The target is cysteine dioxygenase from Thermoactinomycetaceae.

Target sequence: MKYAKHIQNLLNLEGVNLDPRKDASHYYQAMCRLLQASDCTIDRIAPYLTAPVAPLEYGRNQIYCSDLFEVIVLHVPPNVETPIHDHGEACCCVHVIKGSTLNRVYRKGADESLHILSSNHFAAGEFFYSPHGQIHSMYNPTDQPFVTLHVYTPPISGNHIYPHNVLQSHKEGV

Starting nanobody, numbered sequentially along the chain: DVQLVESGGGLVQPGGSLRLSCAASESNFRGYDMAWYRQGPGEQRELVAVIKSNGRTNYADSVKGRFTISRDNAKNMVYLLMSNLRPEDTAVYYCNRLLGNPWGQGTQVTVSS

Modelled complex:
């Protein structure tokens, strides 16, 4: 069975009963279990793992989209970063399938500048969550590509892209 | 809110050239990666060209060597110079921030013999 049909079946049977606006922690824990049970492997998602399709510097391939869920695969070469963005009304559960990614989370200041709130590494087998309105980017600081599976709830619409105008809070000696 | 206004489309013969323009109202324009997309009749919108905030460019294989994306950060403008146009390039062309929303009205390019 193609992975797209497999994940579609799981989301239709189990995912439709989850509401991240009602209980984000429950949603995340249940979605992680669902994605773990989906057994997402490189072999199963191989049709969605193309080299970056120019002009985009990384692969971004939609596997499945419904009114409730959007599922994509990212394939990110070394030293590539996604745009700094939010997901509008959507939240996102991310499963790292191969390699590792640096997830950078930002806060928007009153003057429209961005400040880094966190930078966390996630490796193959790990999950992370992007709640509604979170501003983030994903960066590959390593010399190997990474592959991630993303489930957006609902599908992305109305999201914002932010300029790379980041003010770094420097913590030297303070 | 960012407003993006595309212009410069029209009817051209195969082999002809057009220059599309995109005016942005964003104060931090120079920090954005900008892109041109196109949508042919009955087709999904496709990414055609990207210009990064640092000036680096990349192109879809179908247009590489014929199209040139450029920007003018002082004027908040993005351009797409299209050369050696083919009937397959017929589409509504849109500019946006790379992977951004929402979309403007676009500008129609028609390549017809």

All structures and binding effects described here are predicted by computation, and none has been measured.

Problem: What happens when the binder takes V50Y and N58Y, both in CDR2?

Solution: The pair is computed to be unfavorable. V50 and N58 both rest against target P55, and N58 hydrogen-bonds to its backbone. Two large rings may crowd that proline, but the new complex cannot be modelled reliably. The starting sequence remains the working design.

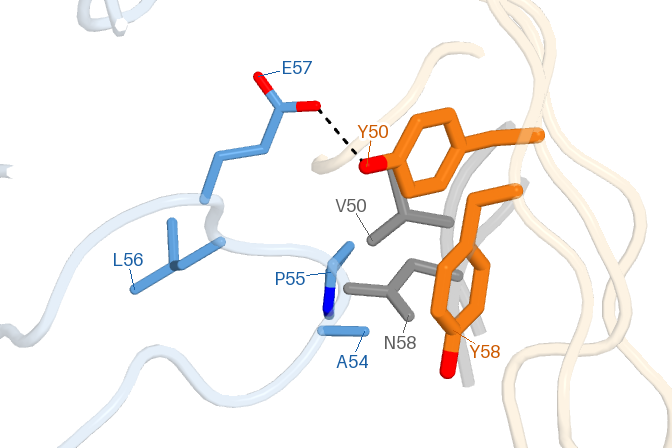
V50Y and N58Y near target A54, P55, L56 and E57, with old side chains gray, new ones orange and target residues blue. In every panel, a dashed line is a polar contact in that particular model; the description keeps to bonds found in a majority of the models.

Problem: How do L99F and G100Y fare in the binder's CDR3?

Solution: They are predicted to diminish binding and are dropped. L99 lies against target P83, while G100 only grazes target I161. Replacing glycine with a bulky residue could strain the loop, though the resulting pose is too uncertain to tell.

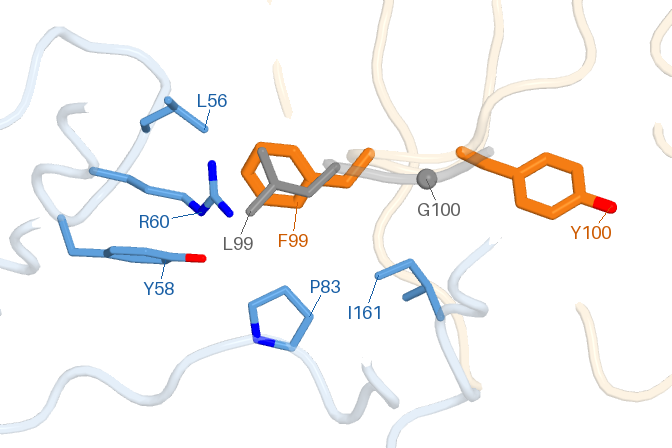
L99F and G100Y near target L56, Y58, P83 and I161.

Problem: What about V50F with N58D in CDR2?

Solution: This step is computed to be unfavorable and is set aside. The swaps put a ring and a negative charge where valine and asparagine meet target P55. Without a trustworthy pose, neither can be singled out.

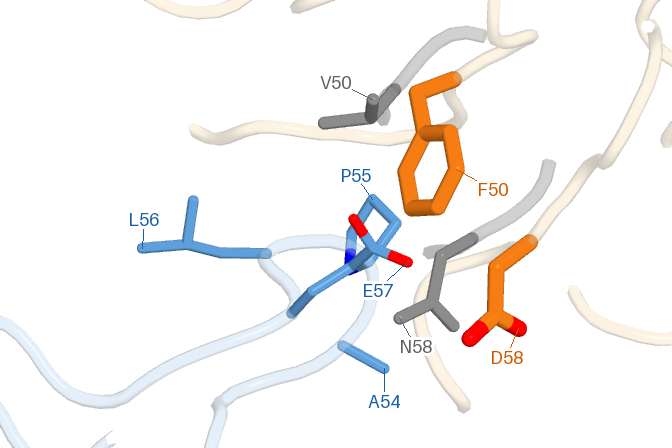
V50F and N58D near target P55, L56 and E57.

Problem: What follows from Y32L in CDR1 and L98V in CDR3?

Solution: Predicted binding diminishes, so neither stays. Binder Y32 covers target I161, Y162 and P163, and L98 meets target L56. Smaller side chains may leave these surfaces exposed, but the new arrangement is uncertain.

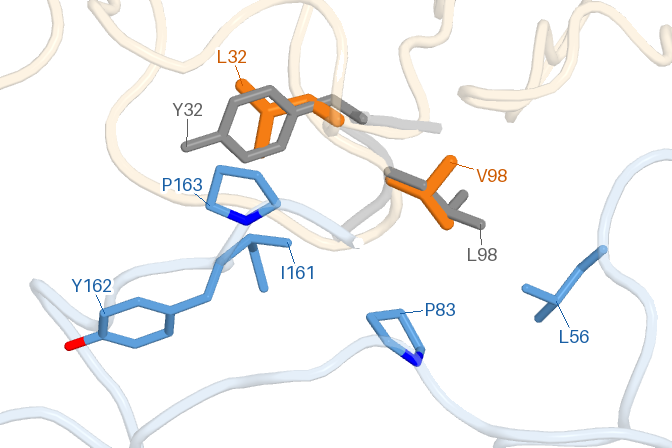
Y32L and L98V near target L56, I161, Y162 and P163.

Problem: What does N58S do alone in CDR2?

Solution: Predicted binding is essentially unchanged. Serine keeps both the contact with target P55 and the hydrogen bond to its backbone, so either small polar residue seems to serve. The working design retains N58.

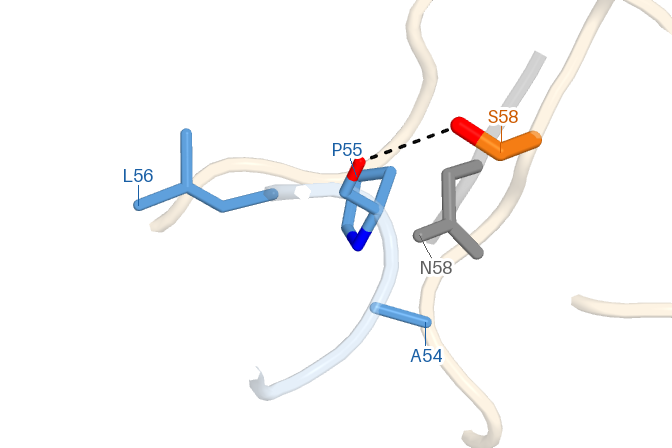
N58S beside target A54, P55 and L56.

Problem: How does the binder respond to S53Y and Y59F, also in CDR2?

Solution: The pair is predicted to boost binding, and both swaps enter the working design. S53 makes no lasting contact, whereas Y53 reaches target H164, whose ring suits an aromatic partner. Position 59 only skims target A54 and P55 either way, so Y53 is the likelier contributor, though it is not tested alone.

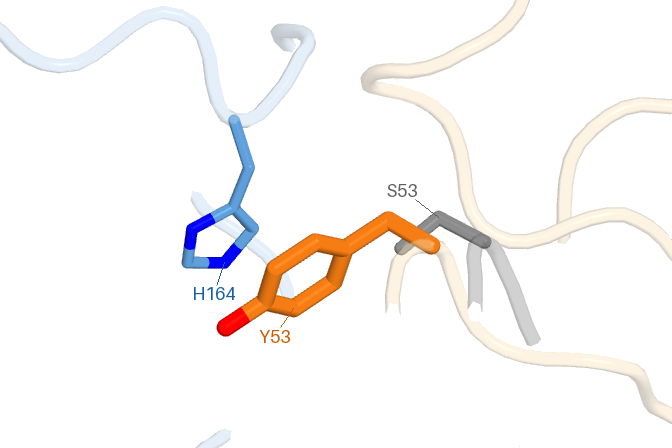
S53Y beside target H164.

Problem: What comes of N28L in CDR1 with F59K in CDR2?

Solution: The step is computed to be roughly neutral and is not kept. Leucine gives up the contact N28 makes with target P163, while binder Y32 picks up target I161, perhaps compensating. K59 stays as peripheral as F59.

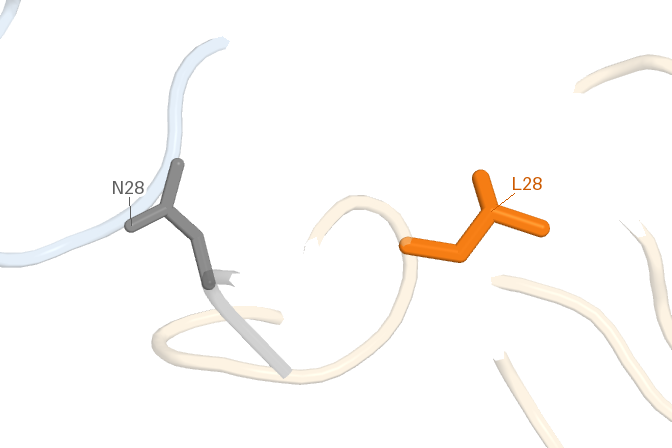
N28L, with the old binder laid onto the new pose and no target residue near enough to draw.

Problem: What is the effect of L99Y alone in CDR3?

Solution: This swap is computed to be favorable and joins the working design. By now L99 only brushes target Y58, P83 and I161. Tyrosine settles against target L56, P83 and I161, suggesting that its broad ring fills this nonpolar patch better.

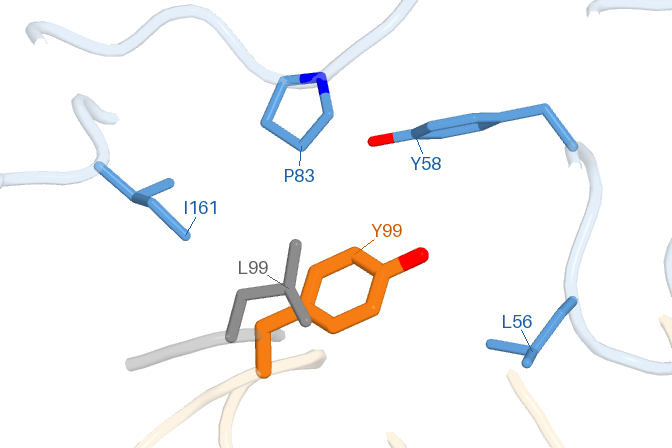
L99Y among target L56, Y58, P83 and I161.

Problem: How do Y32F in CDR1 and G100A in CDR3 work together?

Solution: They are predicted to boost binding, and both carry forward. Y32 at this point rests on target P163, while F32 also covers I161 and Y162. Alanine's methyl gives binder position 100 a contact with target I161. Binder Y99 shifts from target I161 to Y58, and binder N58 loses its hydrogen bond to P55. Added nonpolar contact may outweigh that loss, but the credit cannot be divided.

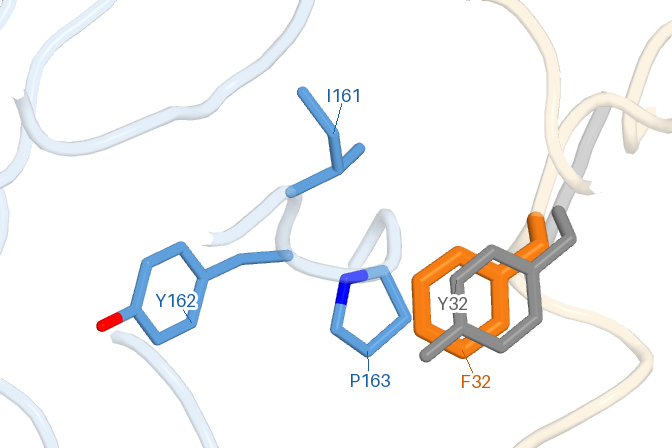
Y32F beside target I161, Y162 and P163.

Problem: What happens with N58H in CDR2 and Y99W in CDR3?

Solution: The combination is computed to be unfavorable and is discarded. Histidine adds target E57 to the existing P55 contact. Tryptophan keeps tyrosine's contacts with target Y58 and P83 and adds L56 and I161. These broader contacts do not explain the decline.

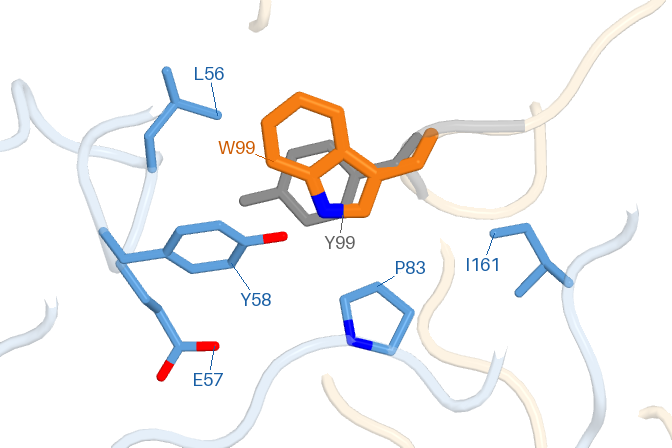
Y99W among target L56, E57, Y58, P83 and I161.

Problem: And F59L in CDR2 with Y99S in CDR3?

Solution: Binding is predicted to diminish, and the working design stands. Serine loses tyrosine's hold on target Y58 and P83, and binder F32 leaves target I161, although binder N58 regains its hydrogen bond to P55. Position 59 remains marginal, so the missing ring at 99 is the probable cause.

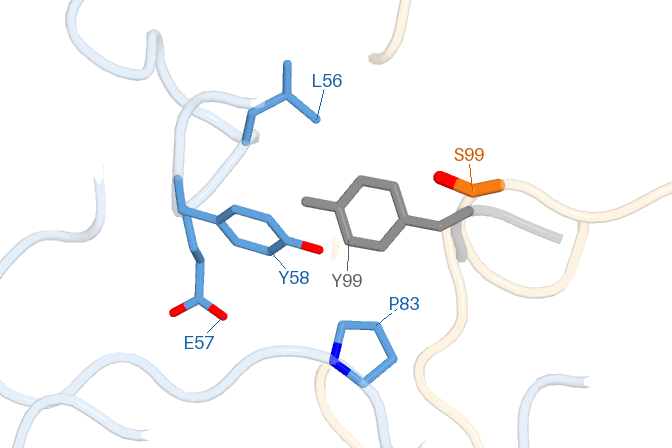
Y99S near target L56, E57, Y58 and P83.

Problem: What if the binder returns to two starting residues through Y53S and Y99L?

Solution: This step is computed to be strongly unfavorable, so both tyrosines stay. Y53 lies against target H164 and V166, whereas serine scarcely reaches H164. Leucine at 99 keeps target P83 but trades Y58 for L56. Binder N58 recovers its hydrogen bond to P55, apparently a poor exchange for two aromatic rings.

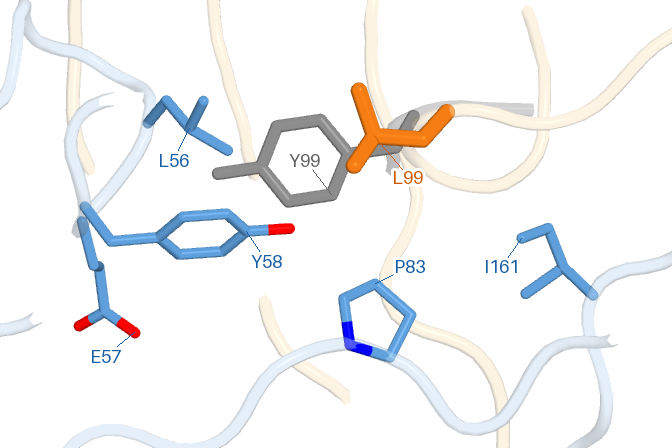
Y99L near target L56, E57, Y58, P83 and I161.

Problem: How do R56Y and N58S fare together in CDR2?

Solution: The pair is predicted to boost binding and is adopted. Binder R56 no longer holds its starting salt bridge to target E57, and tyrosine finds no stable partner either. S58 meets target P55 as N58 does. Elsewhere, binder F32 loses target I161, while Y99 gains a hydrogen bond to target E57. The benefit may therefore be indirect.

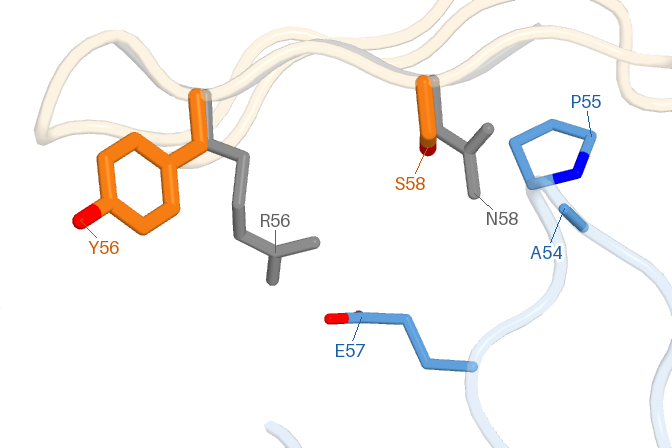
R56Y and N58S near target A54, P55 and E57.

Problem: What results from G31E in CDR1 and V50Y in CDR2?

Solution: Predicted binding diminishes sharply, and both are rejected. E31 keeps glycine's backbone hydrogen bond with target H164 and adds contact with P163 and N165. Y50 extends from target P55 to E57. However, binder N28 loses target P163 and binder R30 loses V166. The added bulk may displace CDR1, a cost apparently not offset when binder D33 moves away from the like-charged target E57.

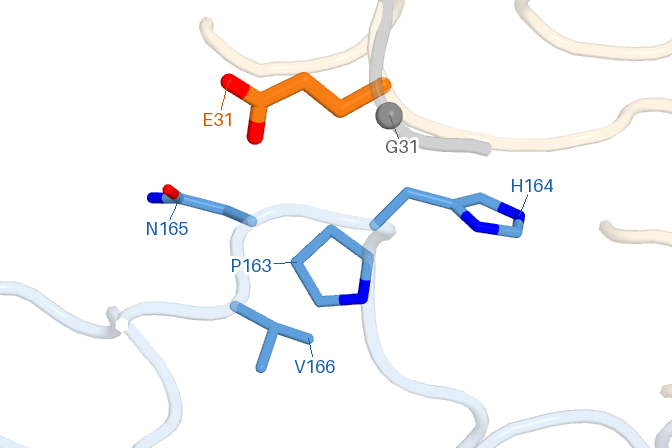
G31E beside target P163, H164, N165 and V166.

Problem: What do N28R, F59L and R97V, one in each CDR, do together?

Solution: The trio is computed to be favorable, and all three enter the working design. R28 keeps asparagine's contact with target P163 and reaches E112, an acidic neighbor suited to arginine, though no salt bridge is modelled. V97 sits against target I161, which R97 by now only grazes. Binder D33 also eases away from target E57, while L59 stays peripheral. Any of these changes may contribute.

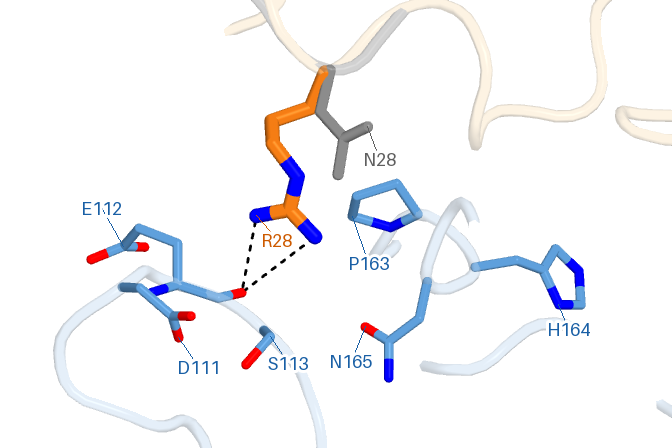
N28R near target E112, P163 and H164.

Problem: What follows from R28N in CDR1 with Y53S in CDR2?

Solution: These reversions are predicted to diminish binding and are not retained. Asparagine keeps target P163 but loses E112, and serine gives up most of tyrosine's contact with target H164. Binder R30 also loses target V166. Binder D33 gains a hydrogen bond to H164, which seemingly cannot replace the reach of the longer side chains.

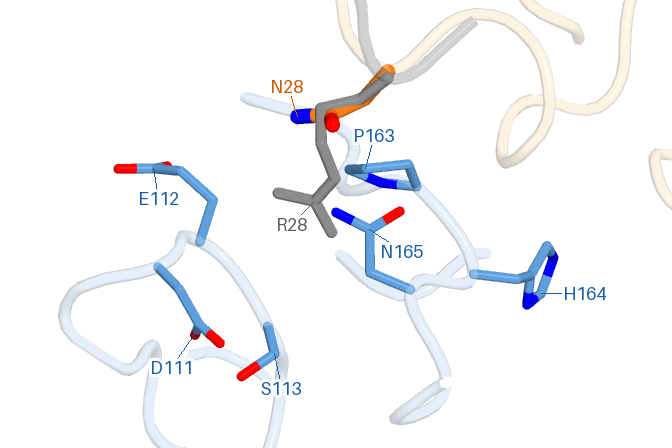
R28N near target E112, P163 and H164.

Problem: How does the binder take G31R in CDR1 with Y99F in CDR3?

Solution: The computed effect is strongly unfavorable, and neither is kept. Phenylalanine still contacts target L56, Y58 and P83, but without the hydroxyl it loses tyrosine's hydrogen bonds to the side chain and backbone of E57. R31 preserves the backbone bond with target H164 and leans on that residue, which binder D33 now also bonds to. As with G31E, binder R30 loses target V166. Both the missing hydroxyl and bulk at 31 are plausible causes.

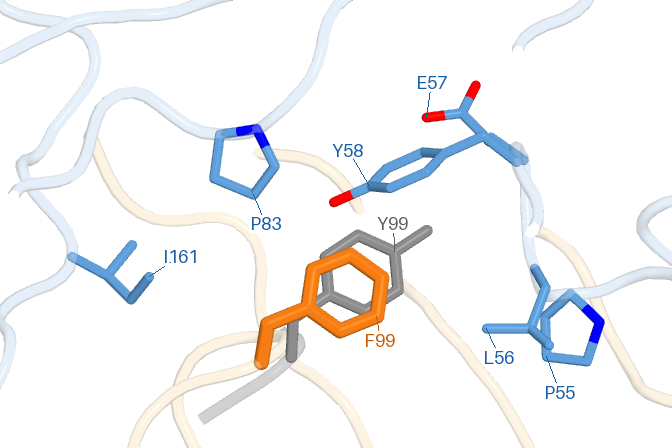
Y99F among target L56, E57, Y58 and P83.

Problem: What about F32Y in CDR1 and L98I in CDR3?

Solution: They are predicted to diminish binding, leaving the working design as it is. Either ring at 32 meets target Y162 and P163. L98 lightly touches target E57 and I161, and isoleucine touches only I161. Binder Y99 loses its hydrogen bonds to E57, suggesting that even conservative swaps can unsettle its placement.

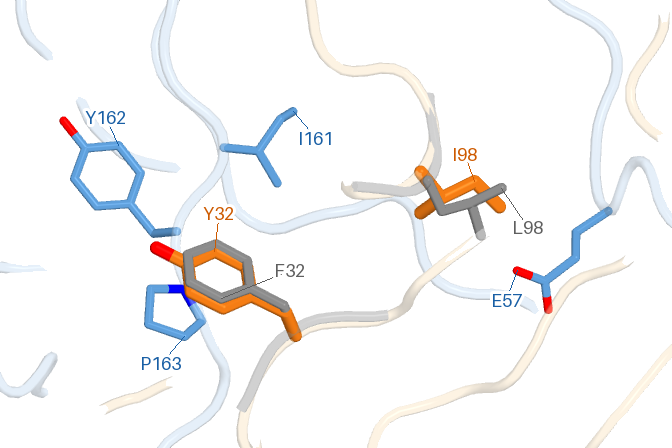
F32Y and L98I near target E57, I161, Y162 and P163.

The best design overall carries N28R, Y32F, S53Y, R56Y, N58S, Y59L, R97V, L99Y and G100A. It is predicted to bind far better than the start, with a confidently modelled interface.

Final sequence: DVQLVESGGGLVQPGGSLRLSCAASESRFRGFDMAWYRQGPGEQRELVAVIKYNGYTSLADSVKGRFTISRDNAKNMVYLLMSNLRPEDTAVYYCNVLYANPWGQGTQVTVSS

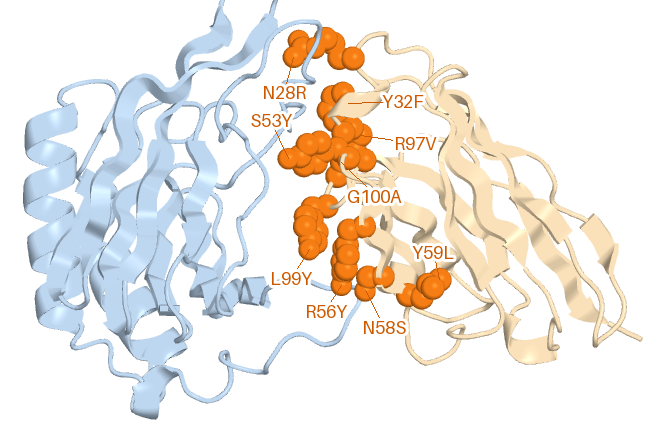
The whole final complex, with the target pale blue, the binder pale orange and side chains that differ from the start as orange spheres.

The predictions favor a binder that holds two mostly loop surfaces of this target. On the first, target P55 through Y58 together with P83, the best-supported choice is tyrosine at binder position 99, whose ring covers nonpolar residues while its hydroxyl can bond to E57. Binder K52 supplies a salt bridge to E57, and L47, V50 and a small polar residue at 58 surround P55.

On the second, target I161 through V166, the predictions favor compact nonpolar residues at binder 97 and 100, phenylalanine at 32 against Y162 and P163, and tyrosine at 53 against H164. Glycine at 31 provides a backbone hydrogen bond to H164, while arginines at 28 and 30 reach target E112 and V166. These preferences rest on combined swaps and modelled contacts, so they are less certain individually.

The predictions discourage large side chains at binder 31, rings at 50 or 58, and replacing either Y53 or Y99. They also caution against judging by contact alone, since a bigger side chain can touch more of the target in a design whose predicted binding is weaker.